# Reading a minibinder interface, swap by swap

The surface this binder covers runs across strands, loops and short helices, mixing hydrophobic side chains with many charged ones. It belongs to an S1 motif domain-containing protein from Candidatus Micrarchaeota, and the sequence shown may be just one domain of that protein.

Target sequence: MERRVVLPGEKIAEGRINAPNTFFGDNTTYAAVIGMVDDEGRYIPLENRYRAMVGDVVVGIVTDVRHAGYEVDLNLPEGGFIPTRDVRLTLQLGDFVICRVKSVSEVGDVDLGEVRRLPKGKIVDFPSAKVPRLIGKKSSMINLLKDYAGGDIMVGNNGYVWMSERCDMPLLLKAIKLVERKAHKSGLTDEVAAMLSKERGARPERAPEEGEQIQGEQYG

The binder is a 66-residue miniprotein with three helices.

Starting binder sequence: SKELMEILRENLPNETPEMMEHIQELLDKYPDDIEKWKEKYAESLEDSTDAYQDAFENGGDYWFNQ

This is the structural model for those sequences.
Amino acid sequence: MERRVVLPGEKIAEGRINAPNTFFGDNTTYAAVIGMVDDEGRYIPLENRYRAMVGDVVVGIVTDVRHAGYEVDLNLPEGGFIPTRDVRLTLQLGDFVICRVKSVSEVGDVDLGEVRRLPKGKIVDFPSAKVPRLIGKKSSMINLLKDYAGGDIMVGNNGYVWMSERCDMPLLLKAIKLVERKAHKSGLTDEVAAMLSKERGARPERAPEEGEQIQGEQYG
Amino acid sequence: SKELMEILRENLPNETPEMMEHIQELLDKYPDDIEKWKEKYAESLEDSTDAYQDAFENGGDYWFNQ
């Protein structure tokens, strides 16, 4: 079967599959939200609201500092949690982090690990379903953006995009919005490249990755 | 149909006008063949699907290594 869109409530597969945004009944797995089924039978949700899955790499903002750890805004109704024992660094309210989703409870509580603090910068919201287009096959789109950024960029599966202070933010925001608007068009990487070239003229030197200042958690 | 567009708007509430116009144009091309419309809609998202498959097949960890 070729690639196809499925509507909420439509059948994806016989039997249970391990995929987000699905539900199971009568030996059949159904789409919980609008999505695509690829030519290998994988279900890819198209909903732009983030739903956490174990293994996701996410960008977040520390919203509360507690004795046992940190609450983190992940672009979810409920935040994620970083246990104190899982970080060497002391995080503060408003710090930016990049982490991995370690577990998601049946009620949606998200536990985070592999935490790195991101430098001062800005986080913008991007539709999580379109994040793959923002990265591009073989990182083609994100590398293009990095070439014009003048600073560092980190994209979370949750749709938060961190940009370091050095970034040309007006230019990058223009590019990011272009990707959001035209995610359905082929040749988008070339169109974004053309827009970036026109707006800047000369290609900027690619900035070093600044996010590697943050150590991972260590516990013994 | 009008019902399909309403379902789509409810399930894609923050989608861009450009994307919604594209979806409507495809529906106008295939008004009586919903299965064909679904295939064409998926085809228009080929680059996103390819990027997703690339990340899945290659371990999906390049965010930390960039």

Nothing here is measured: all structures and binding effects are computed predictions. Each candidate is made from the running best, initially the starting design, and compared with it.

## 1. Position 4

What does L to Y at position 4, in the binder's first helix, do? Predicted binding is weaker. The leucine rests against target L7, a simple hydrophobic pairing, while the tyrosine version cannot be placed reliably on the target. A bulky ring with a polar tip may fit this spot poorly, and the leucine stays.

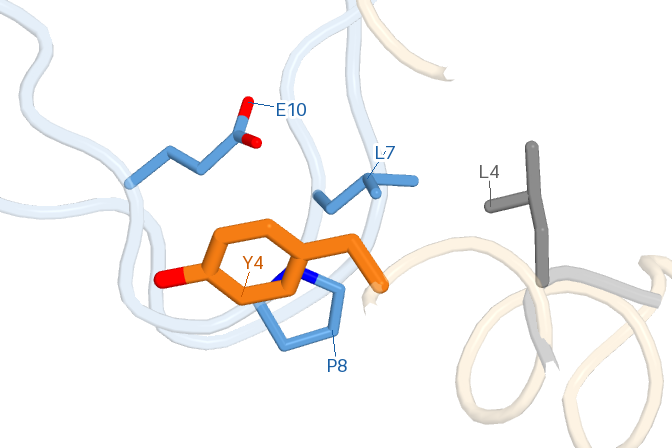
L to Y at position 4, overlaid on the earlier pose near target L7, P8 and E10, with the old side chain gray, the new one orange and target residues blue. These views use one predicted model apiece and draw its polar contacts as dashes; the description keeps to bonds found in a majority of the models.

## 2. Positions 48 and 64

How does the third helix take S to D at position 48 together with F to D at position 64? Predicted affinity is lower, and the binding arrangement becomes uncertain. In the running best, binder S48 touches target R133, and binder F64 lies against target V57, I98, C99 and R116. Putting a charge on that largely hydrophobic patch could be costly, though the swaps cannot be judged separately. Neither is kept.

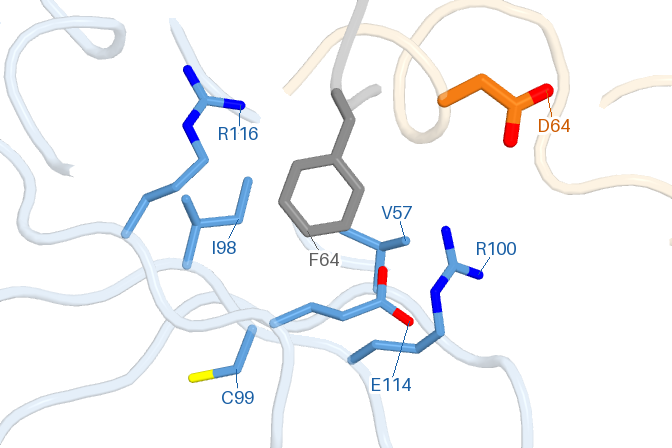
F to D at position 64, overlaid on the earlier pose among target V57, I98, C99, R100 and R116.

## 3. Positions 11 and 61

What follows from N to F at position 11, in the first helix, and D to R at position 61, in the third? The pair gives weaker predicted binding, with no dependable placement. Binder N11 only grazes target P8 and I34, whereas binder D61 forms a salt bridge with target R100. Arginine would turn that attraction into repulsion, although the added ring could also matter. Both swaps are dropped.

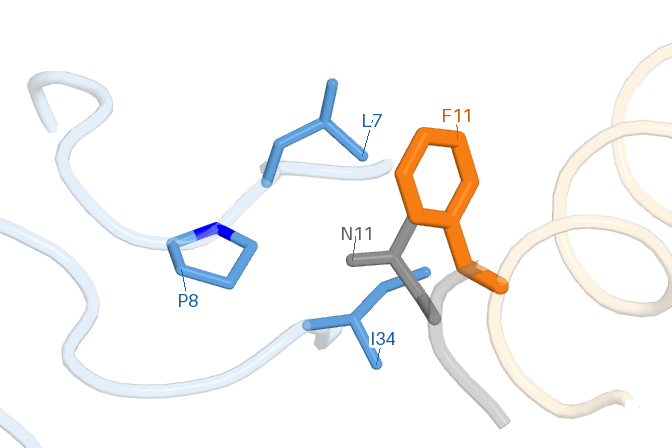
N to F at position 11, beside target L7, P8 and I34.

## 4. Positions 15 and 47

Suppose two acids change, E to I at position 15 in the first loop and D to H at position 47 in the third helix? Predicted affinity falls, and the modelled complex is unreliable. Binder E15 has a hydrogen bond to target N48 and a salt bridge to target K130, neither of which an isoleucine side chain can make. Binder D47 sits against target R133. Either lost charge might be responsible, and both acids remain.

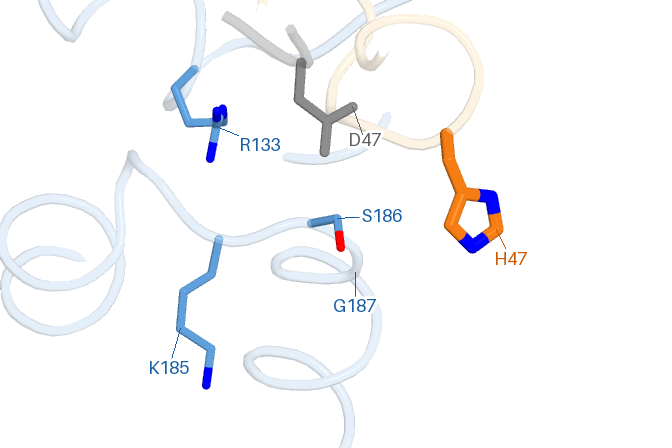
D to H at position 47, overlaid on the earlier pose near target R133, K185, S186 and G187.

## 5. Position 16

How does T to H at position 16, in that same loop, fare? It weakens predicted binding. The small threonine nestles against target E180 and R181. A histidine ring may need more room than this junction offers, but the candidate has no trustworthy placement in which to check. Threonine is retained.

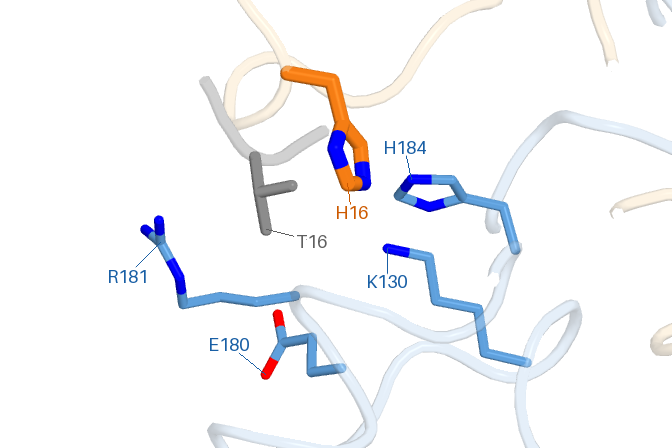
T to H at position 16, with target K130, E180, R181 and H184.

## 6. Position 46

What comes of E to A at position 46, in the third helix? Predicted affinity is essentially unchanged. Both side chains merely brush target R3, so the glutamate appears to contribute little directly. Binder T49 and Q53 also lose their contacts with that arginine, at no evident net cost. The running best keeps its glutamate.

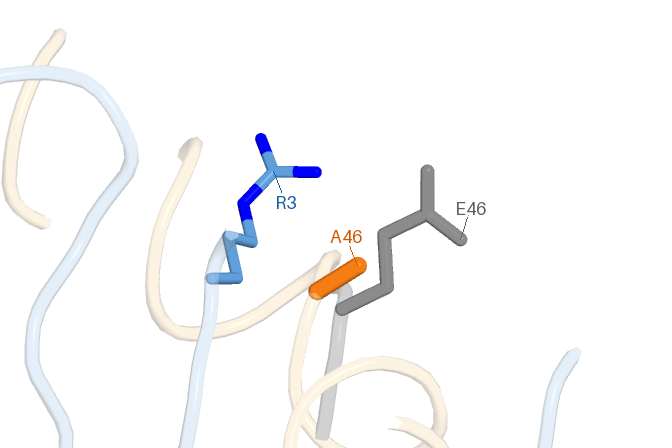
E to A at position 46, next to target R3.

## 7. Position 18

And E to L at position 18, in the second helix? Here predicted binding is weaker. The glutamate both lies along target R181 and forms a salt bridge with it. Leucine could supply the nonpolar contact but not the charge, which suggests that the charge matters, though this candidate's position on the target is uncertain. The swap is set aside.

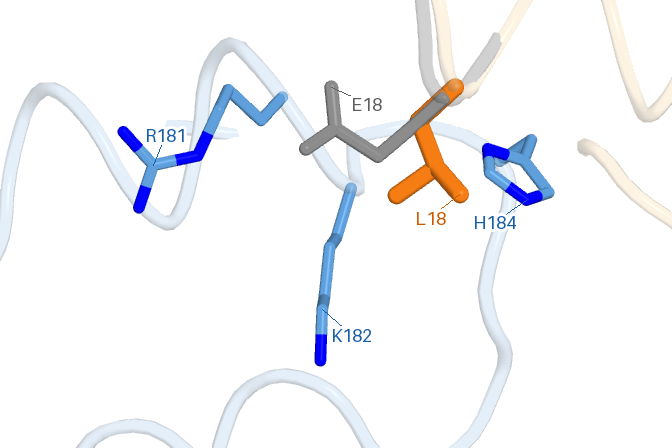
E to L at position 18, near target R181, K182 and H184.

## 8. Positions 39 and 56

What happens with E to W at position 39 and F to Q at position 56, both in the third helix? Lower predicted affinity results, and no convincing complex emerges. Binder E39 hardly reaches target R3, while binder F56 leans on target R42. Aromatic rings pair well with arginine, so losing this one may hurt, but so may adding tryptophan. Neither swap goes forward.

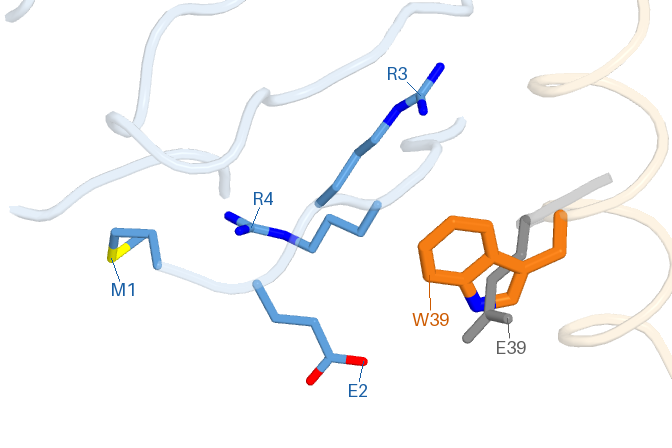
E to W at position 39, beside target M1, E2, R3 and R4.

## 9. Position 55

What is the effect of A to F at position 55, in the third helix? Predicted binding is stronger. Neither residue holds a consistent contact with the target at this stage, so the contacts do not explain the gain. The hydrophobic target residues V131, P132 and I135 lie nearby and might suit a ring. This candidate becomes the running best.

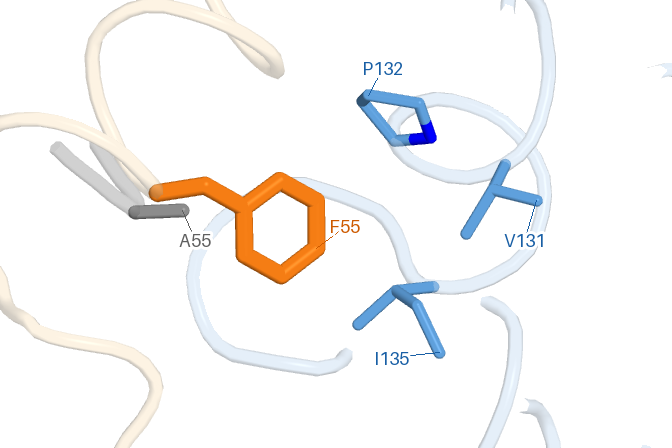
A to F at position 55, near target V131, P132 and I135.

## 10. Positions 12 and 63

How do L to Q at position 12, in the first loop, and W to E at position 63, in the third helix, work together? Predicted affinity stays about level. Binder Q12 keeps the leucine's contact with target I34 but not with target L46. Binder E63 gives up the tryptophan's packing on target V57 and I135, instead touching target M154 and forming a salt bridge with target K146.

Elsewhere, binder N11 gains contacts with target V33 and the I34 backbone, binder Y41 reaches target L46, and binder D47 loses its salt bridge to target R133. Gains and losses may cancel, and neither swap is adopted.

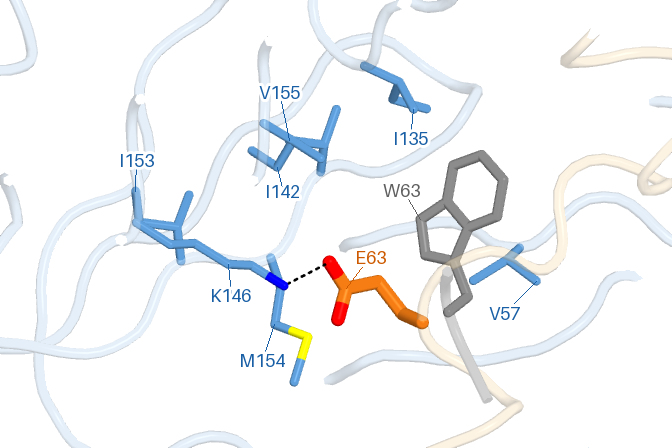
W to E at position 63, among target V57, I135, I142, K146 and M154.

## 11. Positions 40 and 63

What about K to E at position 40 with W to F at position 63, both in the third helix? Predicted affinity is higher. Binder position 40 has no persistent target contact with either residue. Binder F63 preserves the packing on target V57 and I135 and adds target G156 and N157, so the smaller ring may settle in more closely.

Binder N11 also gains a hydrogen bond to the target's I34 backbone, binder Y41 meets target L46, and binder D47 moves from target R133 to S186. Neither swap can take sole credit, and both enter the running best.

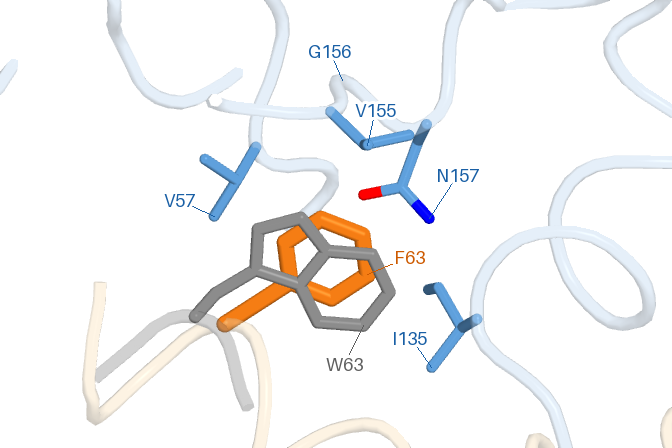
W to F at position 63, with target V57, I135, V155, G156 and N157.

## 12. Positions 4 and 54

Where do L to M at position 4, in the first helix, and D to G at position 54, in the third, lead? Predicted binding is much weaker, and the binder's placement is in doubt. Binder L4 rests on target L7, while binder D54 lies against target K137 and hydrogen-bonds to the K138 backbone. Glycine removes that side chain and tends to loosen helices, but methionine may share the blame, since tyrosine there also lowers predicted affinity. Both swaps are discarded.

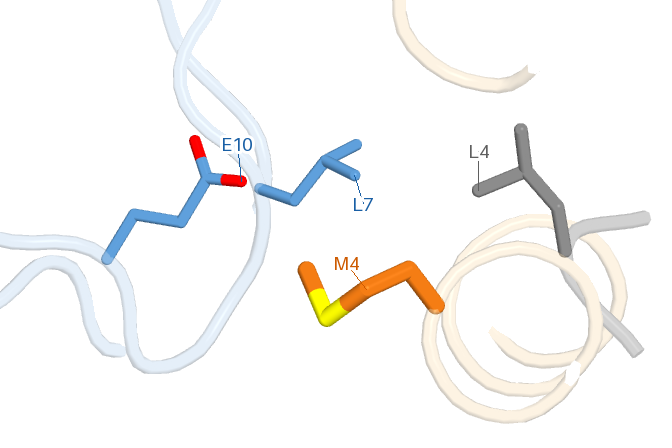
L to M at position 4, overlaid on the earlier pose beside target L7 and E10.

## 13. Positions 50 and 54

How does the third helix respond to D to W at position 50 plus D to E at position 54? Its predicted hold on the target is weaker. Binder W50 touches target K137, where the aspartate had a salt bridge to target R3. Binder E54 only skims target K138, losing the backbone hydrogen bond and the K137 contact, so reach may matter as well as charge.

Binder K38 and A42 gain contacts with target V5 and R3, but the first helix loses contacts with target P8 and I34. The cost cannot be assigned to one swap, and both aspartates stay.

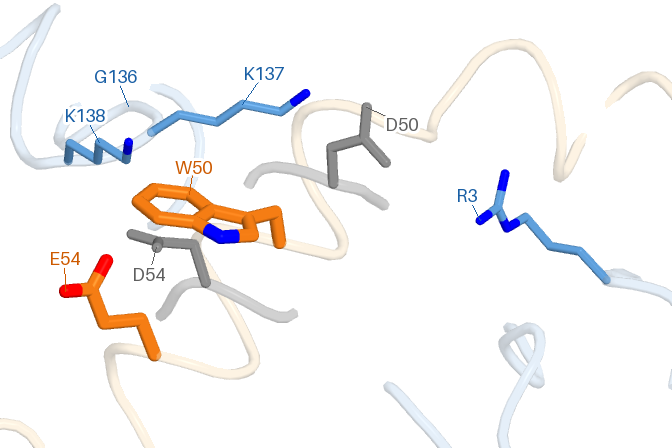
D to W at position 50 and D to E at position 54, with target R3, G136, K137 and K138.

## 14. Position 46

What does E to K at position 46 bring? Predicted affinity drops. In the current running best, the glutamate's backbone hydrogen-bonds to target R3, whereas lysine makes only glancing contact. Binder N11, Y41 and D47 also lose contacts with target I34, L46 and S186, respectively. Since alanine is tolerated in the earlier design, the likelier problem is a positive charge near the arginine, rather than the missing acid. Lysine is not kept.

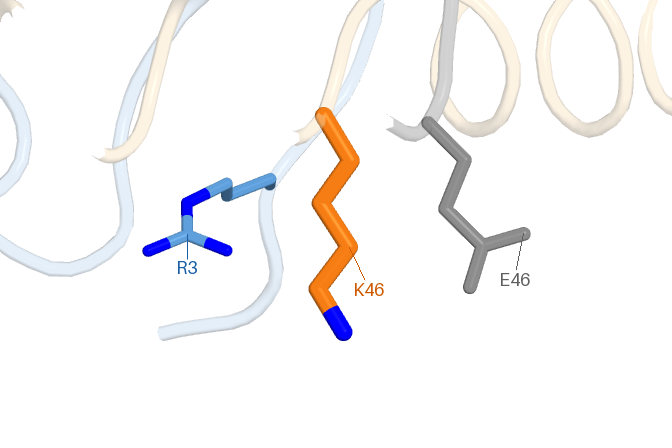
E to K at position 46, next to target R3.

## 15. Position 53

How does Q to E at position 53, in the third helix, turn out? Predicted binding weakens. Glutamine hydrogen-bonds to both target R3 and D38. Glutamate gains a salt bridge to R3 but brings its charge close to target D38 and D39, and the repulsion plausibly outweighs the attraction. The neutral amide, which can both donate and accept hydrogen bonds, stays.

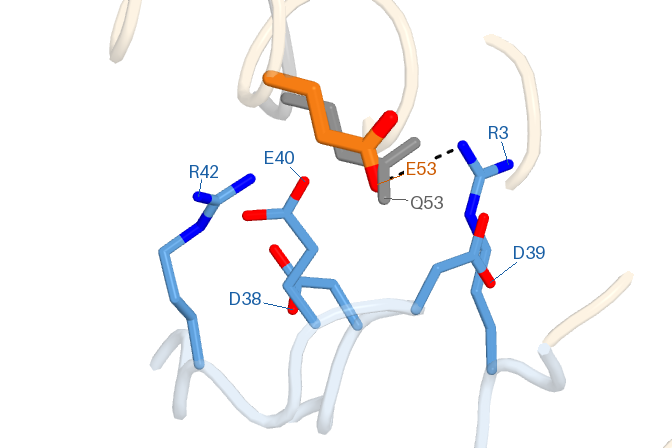
Q to E at position 53, among target R3, D38, D39, E40 and R42.

## 16. Positions 19 and 53

What if M to F at position 19, in the second helix, accompanies Q to E at position 53? Predicted affinity is far lower, with no reliable binding arrangement. Binder M19 lies against target A183 and H184, and binder Q53 links target R3 and D38. The glutamate alone causes a smaller loss, so phenylalanine appears to add to it, perhaps by fitting less easily than flexible methionine. The running best is unchanged.

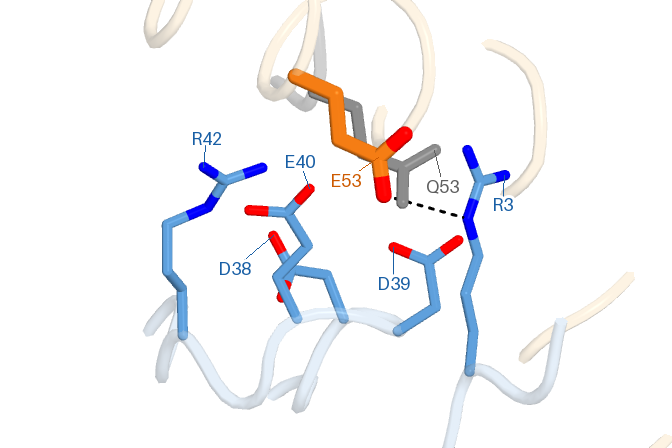
Q to E at position 53 in the double swap, with target R3, D38, D39, E40 and R42.

## 17. Position 41

What results from Y to L at position 41, in the third helix? Predicted binding is much stronger. Tyrosine touches target V5, I34 and L46, while leucine keeps only V5. However, binder N11 gains a hydrogen bond to the target's A32 backbone, and binder N14 now touches and hydrogen-bonds to target E47. Binder I7, M19 and A42 lose contacts with target P8, A183 and R4, respectively. The smaller side chain may let the binder reseat, drawing its first loop closer. The leucine is carried forward.

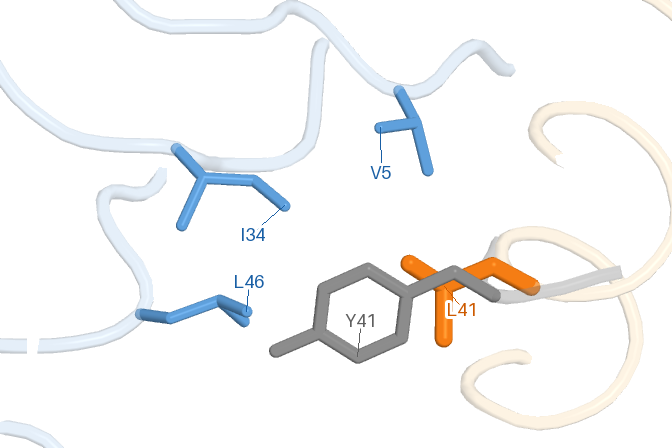
Y to L at position 41, with target V5, I34 and L46.

## What this target wants from a binder

The best design overall combines A to F at position 55, K to E at position 40, W to F at position 63 and Y to L at position 41. Its predicted affinity is far higher than that of the starting design, and its interface is modelled with confidence.

Final binder sequence: SKELMEILRENLPNETPEMMEHIQELLDKYPDDIEKWKEELAESLEDSTDAYQDFFENGGDYFFNQ

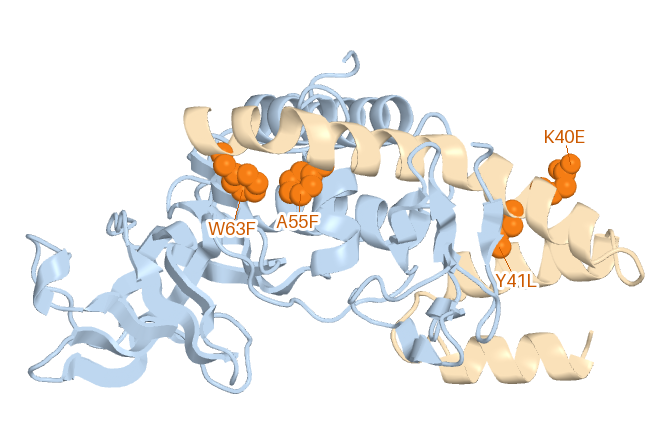
The whole final complex, with the target pale blue, the binder pale orange and side chains that differ from the start as orange spheres.

The predictions favor hydrophobic side chains of the right size. Leucine suits binder position 4, against target L7, and position 41, against target V5. In the final complex, binder F55 reaches target P132 and I135, and binder Y62 and F63 also cover I135, although position 63 tolerates glutamate in one paired swap. Compact T16 and flexible M19 suit the binder's contact with the target stretch from E180 to H184.

They also favor polar groups matched to their surroundings. Binder E18 pairs with target R181, and neutral Q53 fits between target R3 and D38. Binder N11 and N14 supply hydrogen bonds around target A32, I34 and E47. Binder E15, D50 and D54 engage target K130, R3 and the K138 backbone, respectively, and look worth preserving, though they are changed only in pairs.

The predictions argue against the larger aromatic residues tried at binder positions 4, 16, 19 and 41, against losing the acid at 18, and against a positive charge at 46 or a negative one at 53.